Q: A lysine stands among the isoleucines of this helical site on the control protein C.SmaI, from Enterobacterales. How does a nanobody approach it?

Target: MPDADICFMDIKEILAENVRSYRNINNLSQEQLAEISGLHRTYIGSVERKERNVTLSTLIILAKALNTSVPKLLTRQGLKNEQG

Starting nanobody: DVQLQESGGGSVQAGGSLTLSCTASGLIYSRYLMGWYRQAPGKERELIATISSGGRAIYKDSVQGRFIITRDNTGDNTKSTVTLQMNRLKPEDTAVYYCNTVNLMTAEETWGQGTRVTVSS

This is the structural model for those sequences.
Amino acid sequence: MPDADICFMDIKEILAENVRSYRNINNLSQEQLAEISGLHRTYIGSVERKERNVTLSTLIILAKALNTSVPKLLTRQGLKNEQG
Amino acid sequence: DVQLQESGGGSVQAGGSLTLSCTASGLIYSRYLMGWYRQAPGKERELIATISSGGRAIYKDSVQGRFIITRDNTGDNTKSTVTLQMNRLKPEDTAVYYCNTVNLMTAEETWGQGTRVTVSS
Repeated sequence: MPDADICFMDIKEILAENVRSYRNINNLSQEQLAEISGLHRTYIGSVERKERNVTLSTLIILAKALNTSVPKLLTRQGLKNEQG
Repeated sequence: DVQLQESGGGSVQAGGSLTLSCTASGLIYSRYLMGWYRQAPGKERELIATISSGGRAIYKDSVQGRFIITRDNTGDNTKSTVTLQMNRLKPEDTAVYYCNTVNLMTAEETWGQGTRVTVSS
């Protein structure tokens, strides 16, 4: 179901949540994701803190490094279905 | 120009194993991520496994524990070979499997021609 009152789509927030969630699902530290993607760890951190505009090229690389797709990185996914 | 050569597909009974191979040639000047996608009939192409030049592998949940991706970066500075060992195959693994590379400097992608895998029940 779509959310009825999404008046604001902050792509930085969606990306930050998804990058962190996919990284955690894959049991990766920010340093390990940096190694896979060829990006600096501080860049990864800034993306997860919503402090960075990313290019399409960076999105493609992040999606591949996290074993997902660009559309999924940019769409709310409900990735936190772990219940302990 | 990166060129990909895929091999190893075919038909197998459920519970069986297959190994796919992908050799990337024409690699120069940059690091590349390599991986495997698959596309079942009527479905979107999906990424199932990636592997870095350092050998770190990441898998989609549906294949985790059954598929093993490995990568051999030989002393030839122009080639890498990636292998996908597929174990305990299920009918839902039936798909065309595509090797893919992405250049980490440019985000340019190269795709293999596709290798058909059929798993019968």

A: That lysine, K64, forms a salt bridge with the binder's E109 and a hydrogen bond with its framework Y37. CDR3 lies against target I60 and I61, while CDR2 covers target E35 and I36. Numbering is sequential along each chain, with no antibody scheme. All structures are modeled, and every statement about binding is a prediction from a computed interface score, not a measurement.

Q: The first round makes R56→V/V102→F/E109→D, in CDR2 and CDR3. What happens?

A: The variant is expected to be a stronger binder and becomes the parent. V56 gives up arginine's salt bridge to target E35, but the binder's S52 and G54 backbone now engage that glutamate. F102 spreads across target I60, I61 and K64, where valine reached only K64, and D109 keeps the salt bridge to the lysine. Broader hydrophobic cover may help, though this round cannot separate the changes.

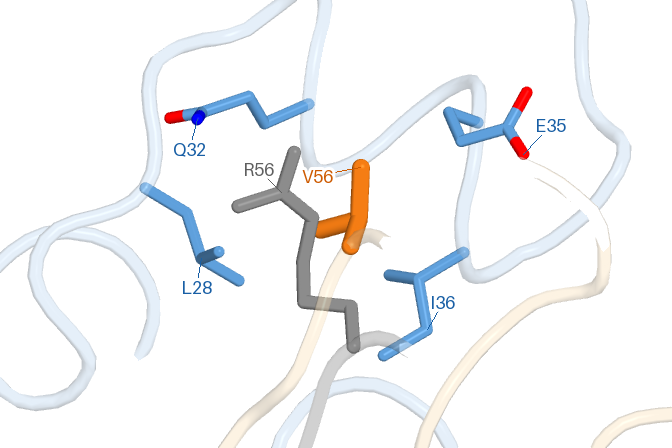
R56→V near target Q32, E35 and I36, with the old side chain gray, the new one orange and target residues blue. The close-ups each come from a single predicted structure, whose polar contacts are dashed; the description keeps to bonds found in a majority of the models.

Q: What about S52→T in CDR2?

A: It is predicted to diminish binding sharply. Threonine retains the hydrogen bond to target E35 but loses serine's contact with I36, and the binder's G54 no longer bonds to E35. The added methyl probably disturbs a closely fitted loop.

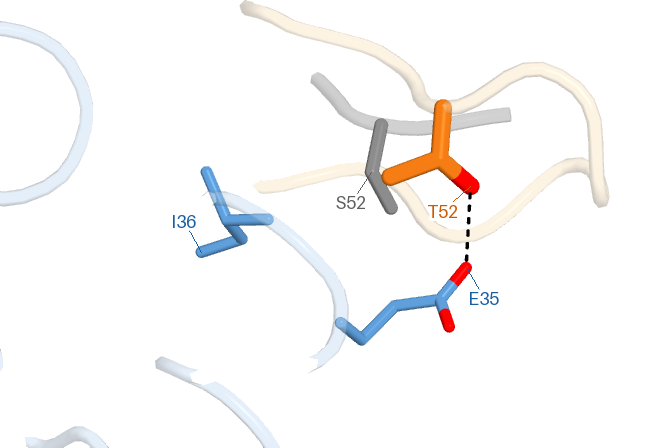
S52→T beside target E35 and I36.

Q: And I58→F, further along that loop?

A: It is inferior by the score. Isoleucine nestles against target N26, L28, I36 and L66, whereas phenylalanine meets N26 and N67. A flat ring seems to suit this hydrophobic spot less well than a branched chain.

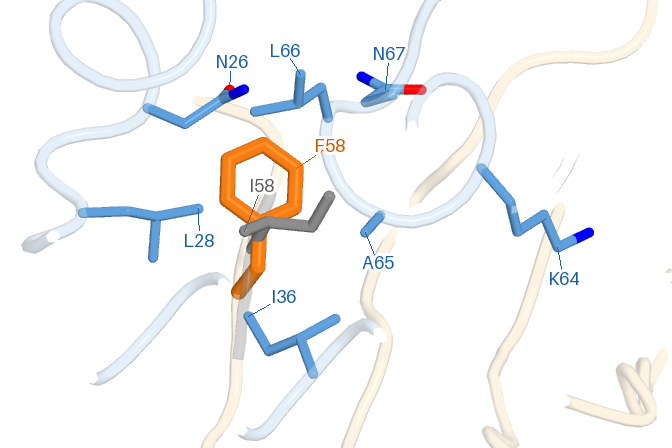
I58→F among target N26, L28, I36, L66 and N67.

Q: How does S53→F/G55→Y/V56→A fare at the tip of CDR2?

A: It brings a large predicted loss. F53 finds no lasting contact, Y55 only grazes target E35, and A56 trades Q32 and E35 for I36. The binder's S52 and G54 both lose their hydrogen bonds to E35, suggesting that the turn has been rearranged.

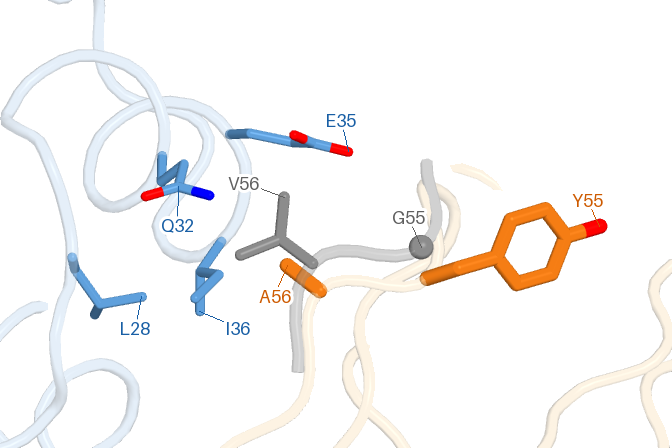
V56→A and G55→Y near target Q32, E35 and I36.

Q: What of L33→Y/N100→V/L104→K, in CDR1 and CDR3?

A: The set is computed to be highly unfavorable, and no reliable binding arrangement emerges. In the parent, the binder's L33 rests on target I36, N100 hydrogen-bonds to K64, and L104 touches S37. Valine cannot make that side-chain bond, tyrosine adds bulk and lysine adds charge; any could be responsible.

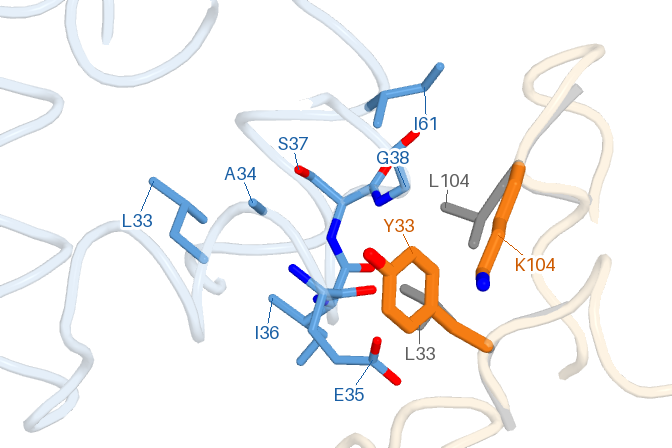
L104→K and L33→Y, laid onto the parent's pose, near target I36, S37 and I61.

Q: Suppose the changes are L33→W/A57→I/I58→H, in CDR1 and CDR2.

A: A much weaker binder is expected, and its placement is uncertain. The binder's A57 has no regular target contact, but L33 and I58 both lean on target I36. A large indole and a polar imidazole may fit poorly there.

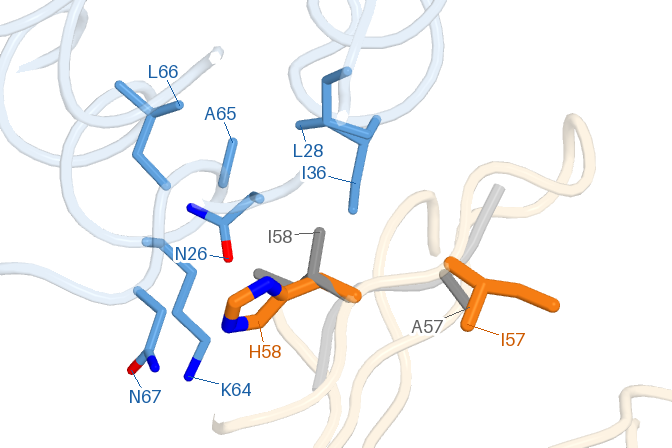
I58→H and A57→I, laid onto the parent's pose, near target N26, L28 and I36.

Q: And L33→M alone?

A: That is a predicted loss. Methionine keeps leucine's contact with target I36 and also reaches K64 and A65, so the contacts do not explain the result. Touching more residues need not mean fitting better.

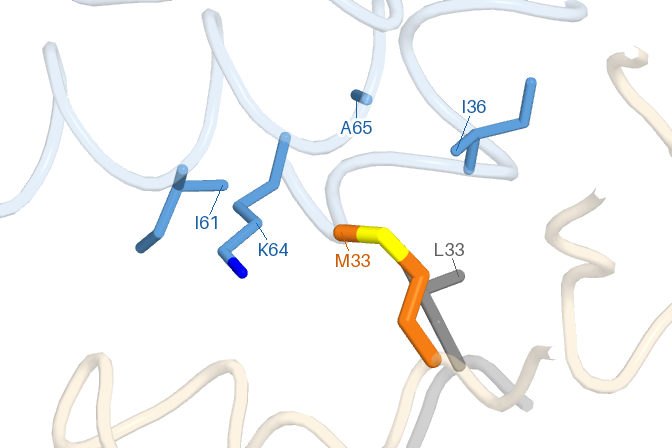
L33→M beside target I36, K64 and A65.

Q: What comes of I58→L/A107→W/D109→E, in CDR2 and CDR3?

A: It is far inferior by the score, with no trustworthy model of the complex. Tryptophan may crowd target I60, where the small A107 sits. Leucine also moves the branch point at 58, and glutamate lengthens K64's salt-bridge partner, so the cause stays open.

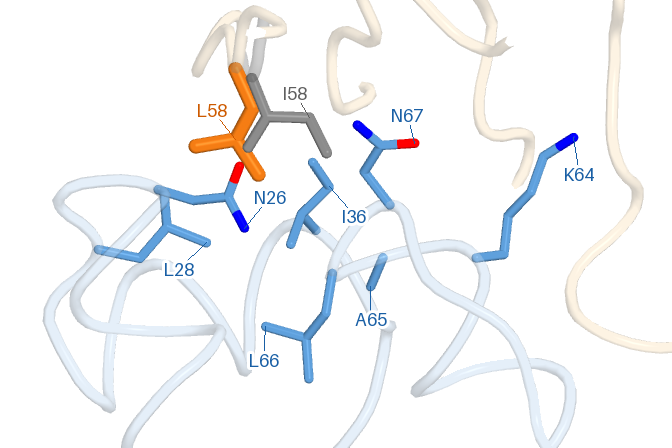
I58→L, laid onto the parent's pose, among target N26, L28, I36 and L66.

Q: How about I58→L/F102→Y/L104→Y, in the same loops?

A: These changes are predicted to diminish binding greatly, and the nanobody has no clear placement. Tyrosine at 102 could bring a hydroxyl against the nonpolar target I60 and I61, while Y104 adds bulk by S37. Leucine at 58 is again a suspect, but is not tested alone.

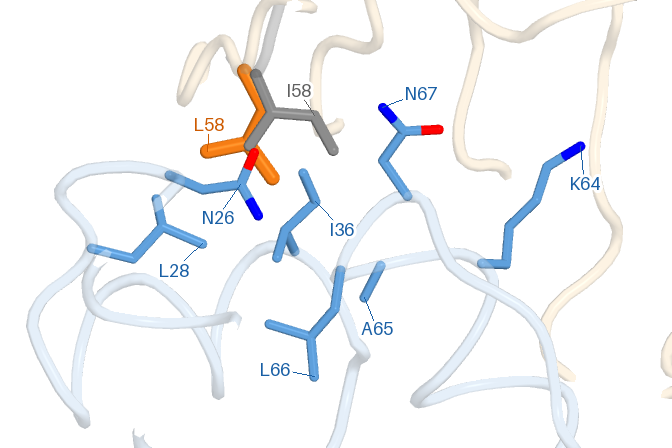
I58→L from this combination, laid onto the parent's pose, near target L28, I36 and L66.

Q: What does S52→R/I58→E/N100→Q do to CDR2 and CDR3?

A: The combination is computed to be strongly unfavorable, leaving the docking unresolved. Arginine might pair with target E35, but it is far larger than the serine fitted there. Glutamate puts charge by target L28 and I36, and glutamine could overshoot the bond that N100 makes to K64.

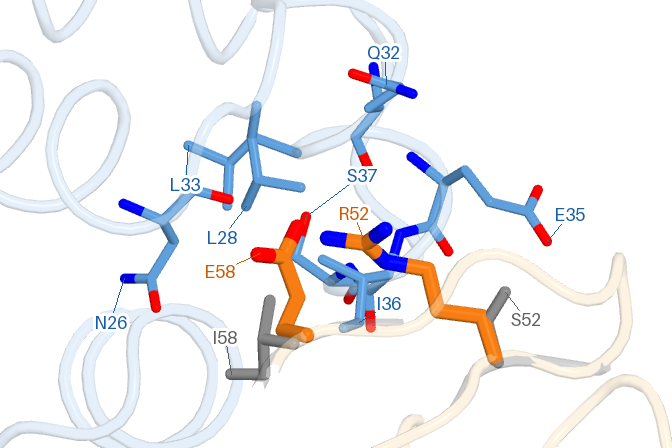
I58→E and S52→R, laid onto the parent's pose, near target L28, E35 and I36.

Q: And T50→M, at the base of CDR2?

A: It is predicted to boost binding, and this variant becomes the parent. Threonine only brushes target I36, while methionine settles against A65. The longer nonpolar chain probably fills space that threonine leaves open.

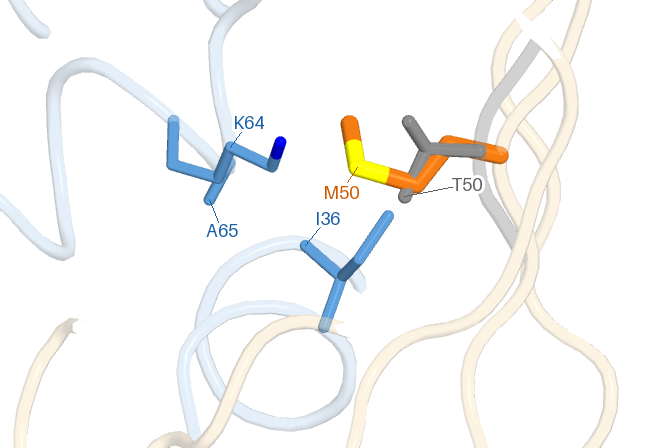
T50→M near target I36, K64 and A65.

Q: How does S53→G/G54→A/L104→F turn out, in CDR2 and CDR3?

A: The result is a steep predicted loss. G53 skims target E35 as serine does, A54 keeps the backbone bond to it, and F104 extends from target S37 to I36 and G38. The contacts offer no explanation, though moving a glycine within the turn could strain it.

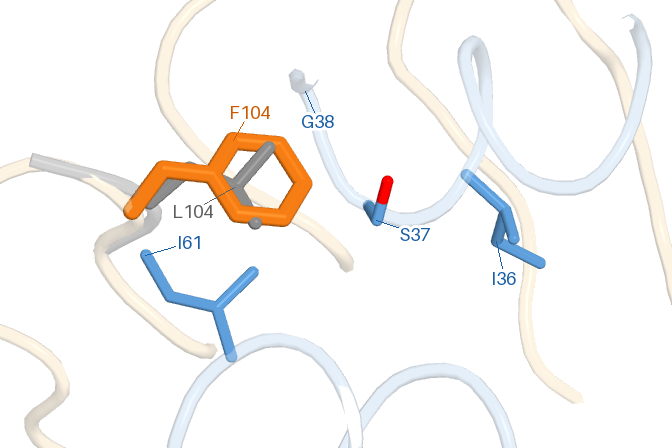
L104→F beside target I36, S37 and G38.

Q: What about G55→V/I58→M/N100→L, in those loops too?

A: This is expected to be a far weaker binder, with no dependable bound structure. Leucine cannot reproduce N100's hydrogen bond to target K64. Valine may restrict the turn near E35, and methionine replaces the branched chain resting on target N26 and L28; their effects cannot be separated.

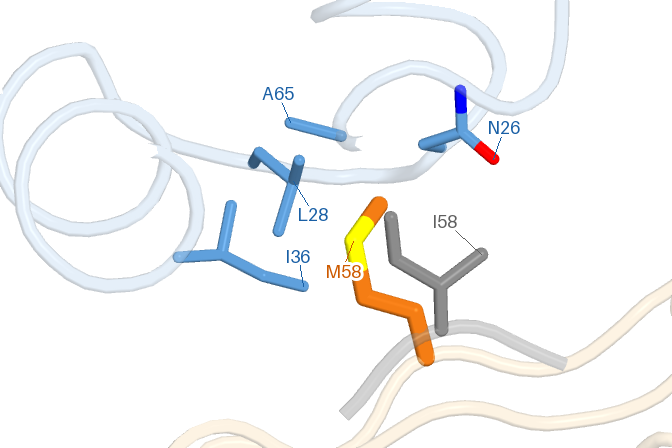
I58→M, laid onto the parent's pose, near target N26, L28 and I36.

Q: What if F102→V restores the starting residue in CDR3?

A: Binding is predicted to diminish markedly. Valine touches K64 but loses target I60 and I61. The nanobody shifts, and its Y37 and N100 lose their hydrogen bonds to K64. This isolates the value of phenylalanine in this parent: the ring appears both to cover the isoleucines and to hold the polar partners in register.

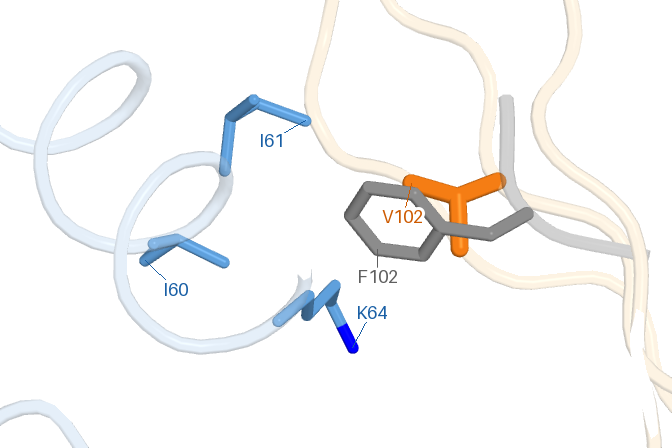
F102→V against target I60, I61 and K64.

Q: And G54→R/V56→R/D109→E, in CDR2 and CDR3?

A: By the score, it is greatly inferior. R56 regains its salt bridge to target E35, and E109 pairs with K64 as aspartate does. However, the binder moves, and the hydrogen bonds from S52 and the position 54 backbone to E35 disappear. The added salt bridge apparently cannot make up for the disturbed loop.

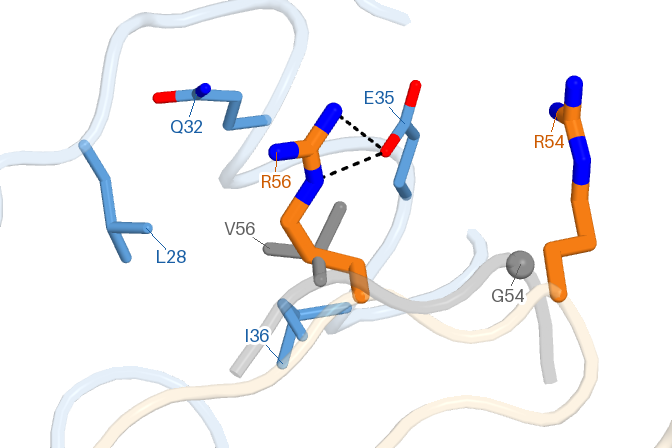
V56→R and G54→R near target Q32, E35 and I36.

Q: What follows from I28→T/L33→I/A57→T, in CDR1 and CDR2?

A: It is a predicted gain, and the changes are kept. The binder's position 28 still has no stable target contact, I33 rests on target I36 as leucine does, and T57 lightly touches target L28. The unchanged R31 of the binder gains a salt bridge to E35. A subtle repositioning of CDR1 could account for this, but no single change can take the credit.

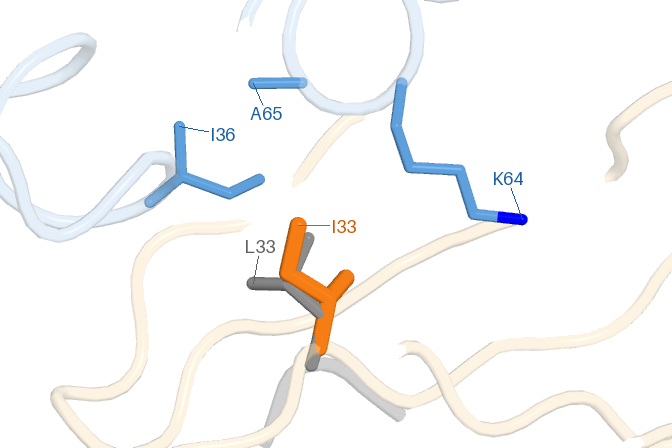
L33→I near target I36, K64 and A65.

Q: Which design comes out best overall?

A: The one carrying I28→T/L33→I/T50→M/R56→V/A57→T/V102→F/E109→D. It is expected to be a much stronger binder than the start, and its interface is modeled with confidence.

Final nanobody: DVQLQESGGGSVQAGGSLTLSCTASGLTYSRYIMGWYRQAPGKERELIAMISSGGVTIYKDSVQGRFIITRDNTGDNTKSTVTLQMNRLKPEDTAVYYCNTFNLMTAEDTWGQGTRVTVSS

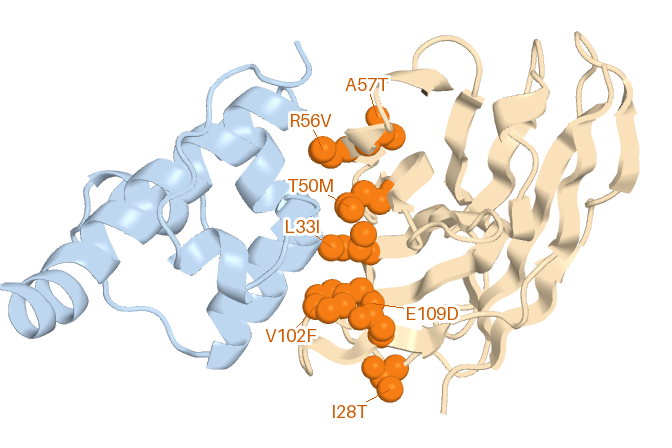
The whole final complex, with the target pale blue, the binder pale orange and side chains that differ from the start as orange spheres.

Q: What does this target want from a binder?

A: The predictions favor well-fitted hydrophobic cover with polar partners for two charged residues. Target K64 takes hydrogen bonds from the binder's Y37 and N100 and a salt bridge from D109, while the aromatic F102 covers it along with I60 and I61. Target E35 takes hydrogen bonds from a small S52 and the G54 backbone, plus a salt bridge from R31. Around target I36, the favored binder residues are aliphatic or similarly nonpolar: branched I33 and I58, and the longer M50, which lies on I36 in the final model.

The predictions argue against shrinking binder position 102 to valine, enlarging 52 even to threonine, and placing phenylalanine at 58 or methionine at 33. Remodeling the turn from 53 to 55 and replacing N100 also look risky, although that evidence comes only from combined changes.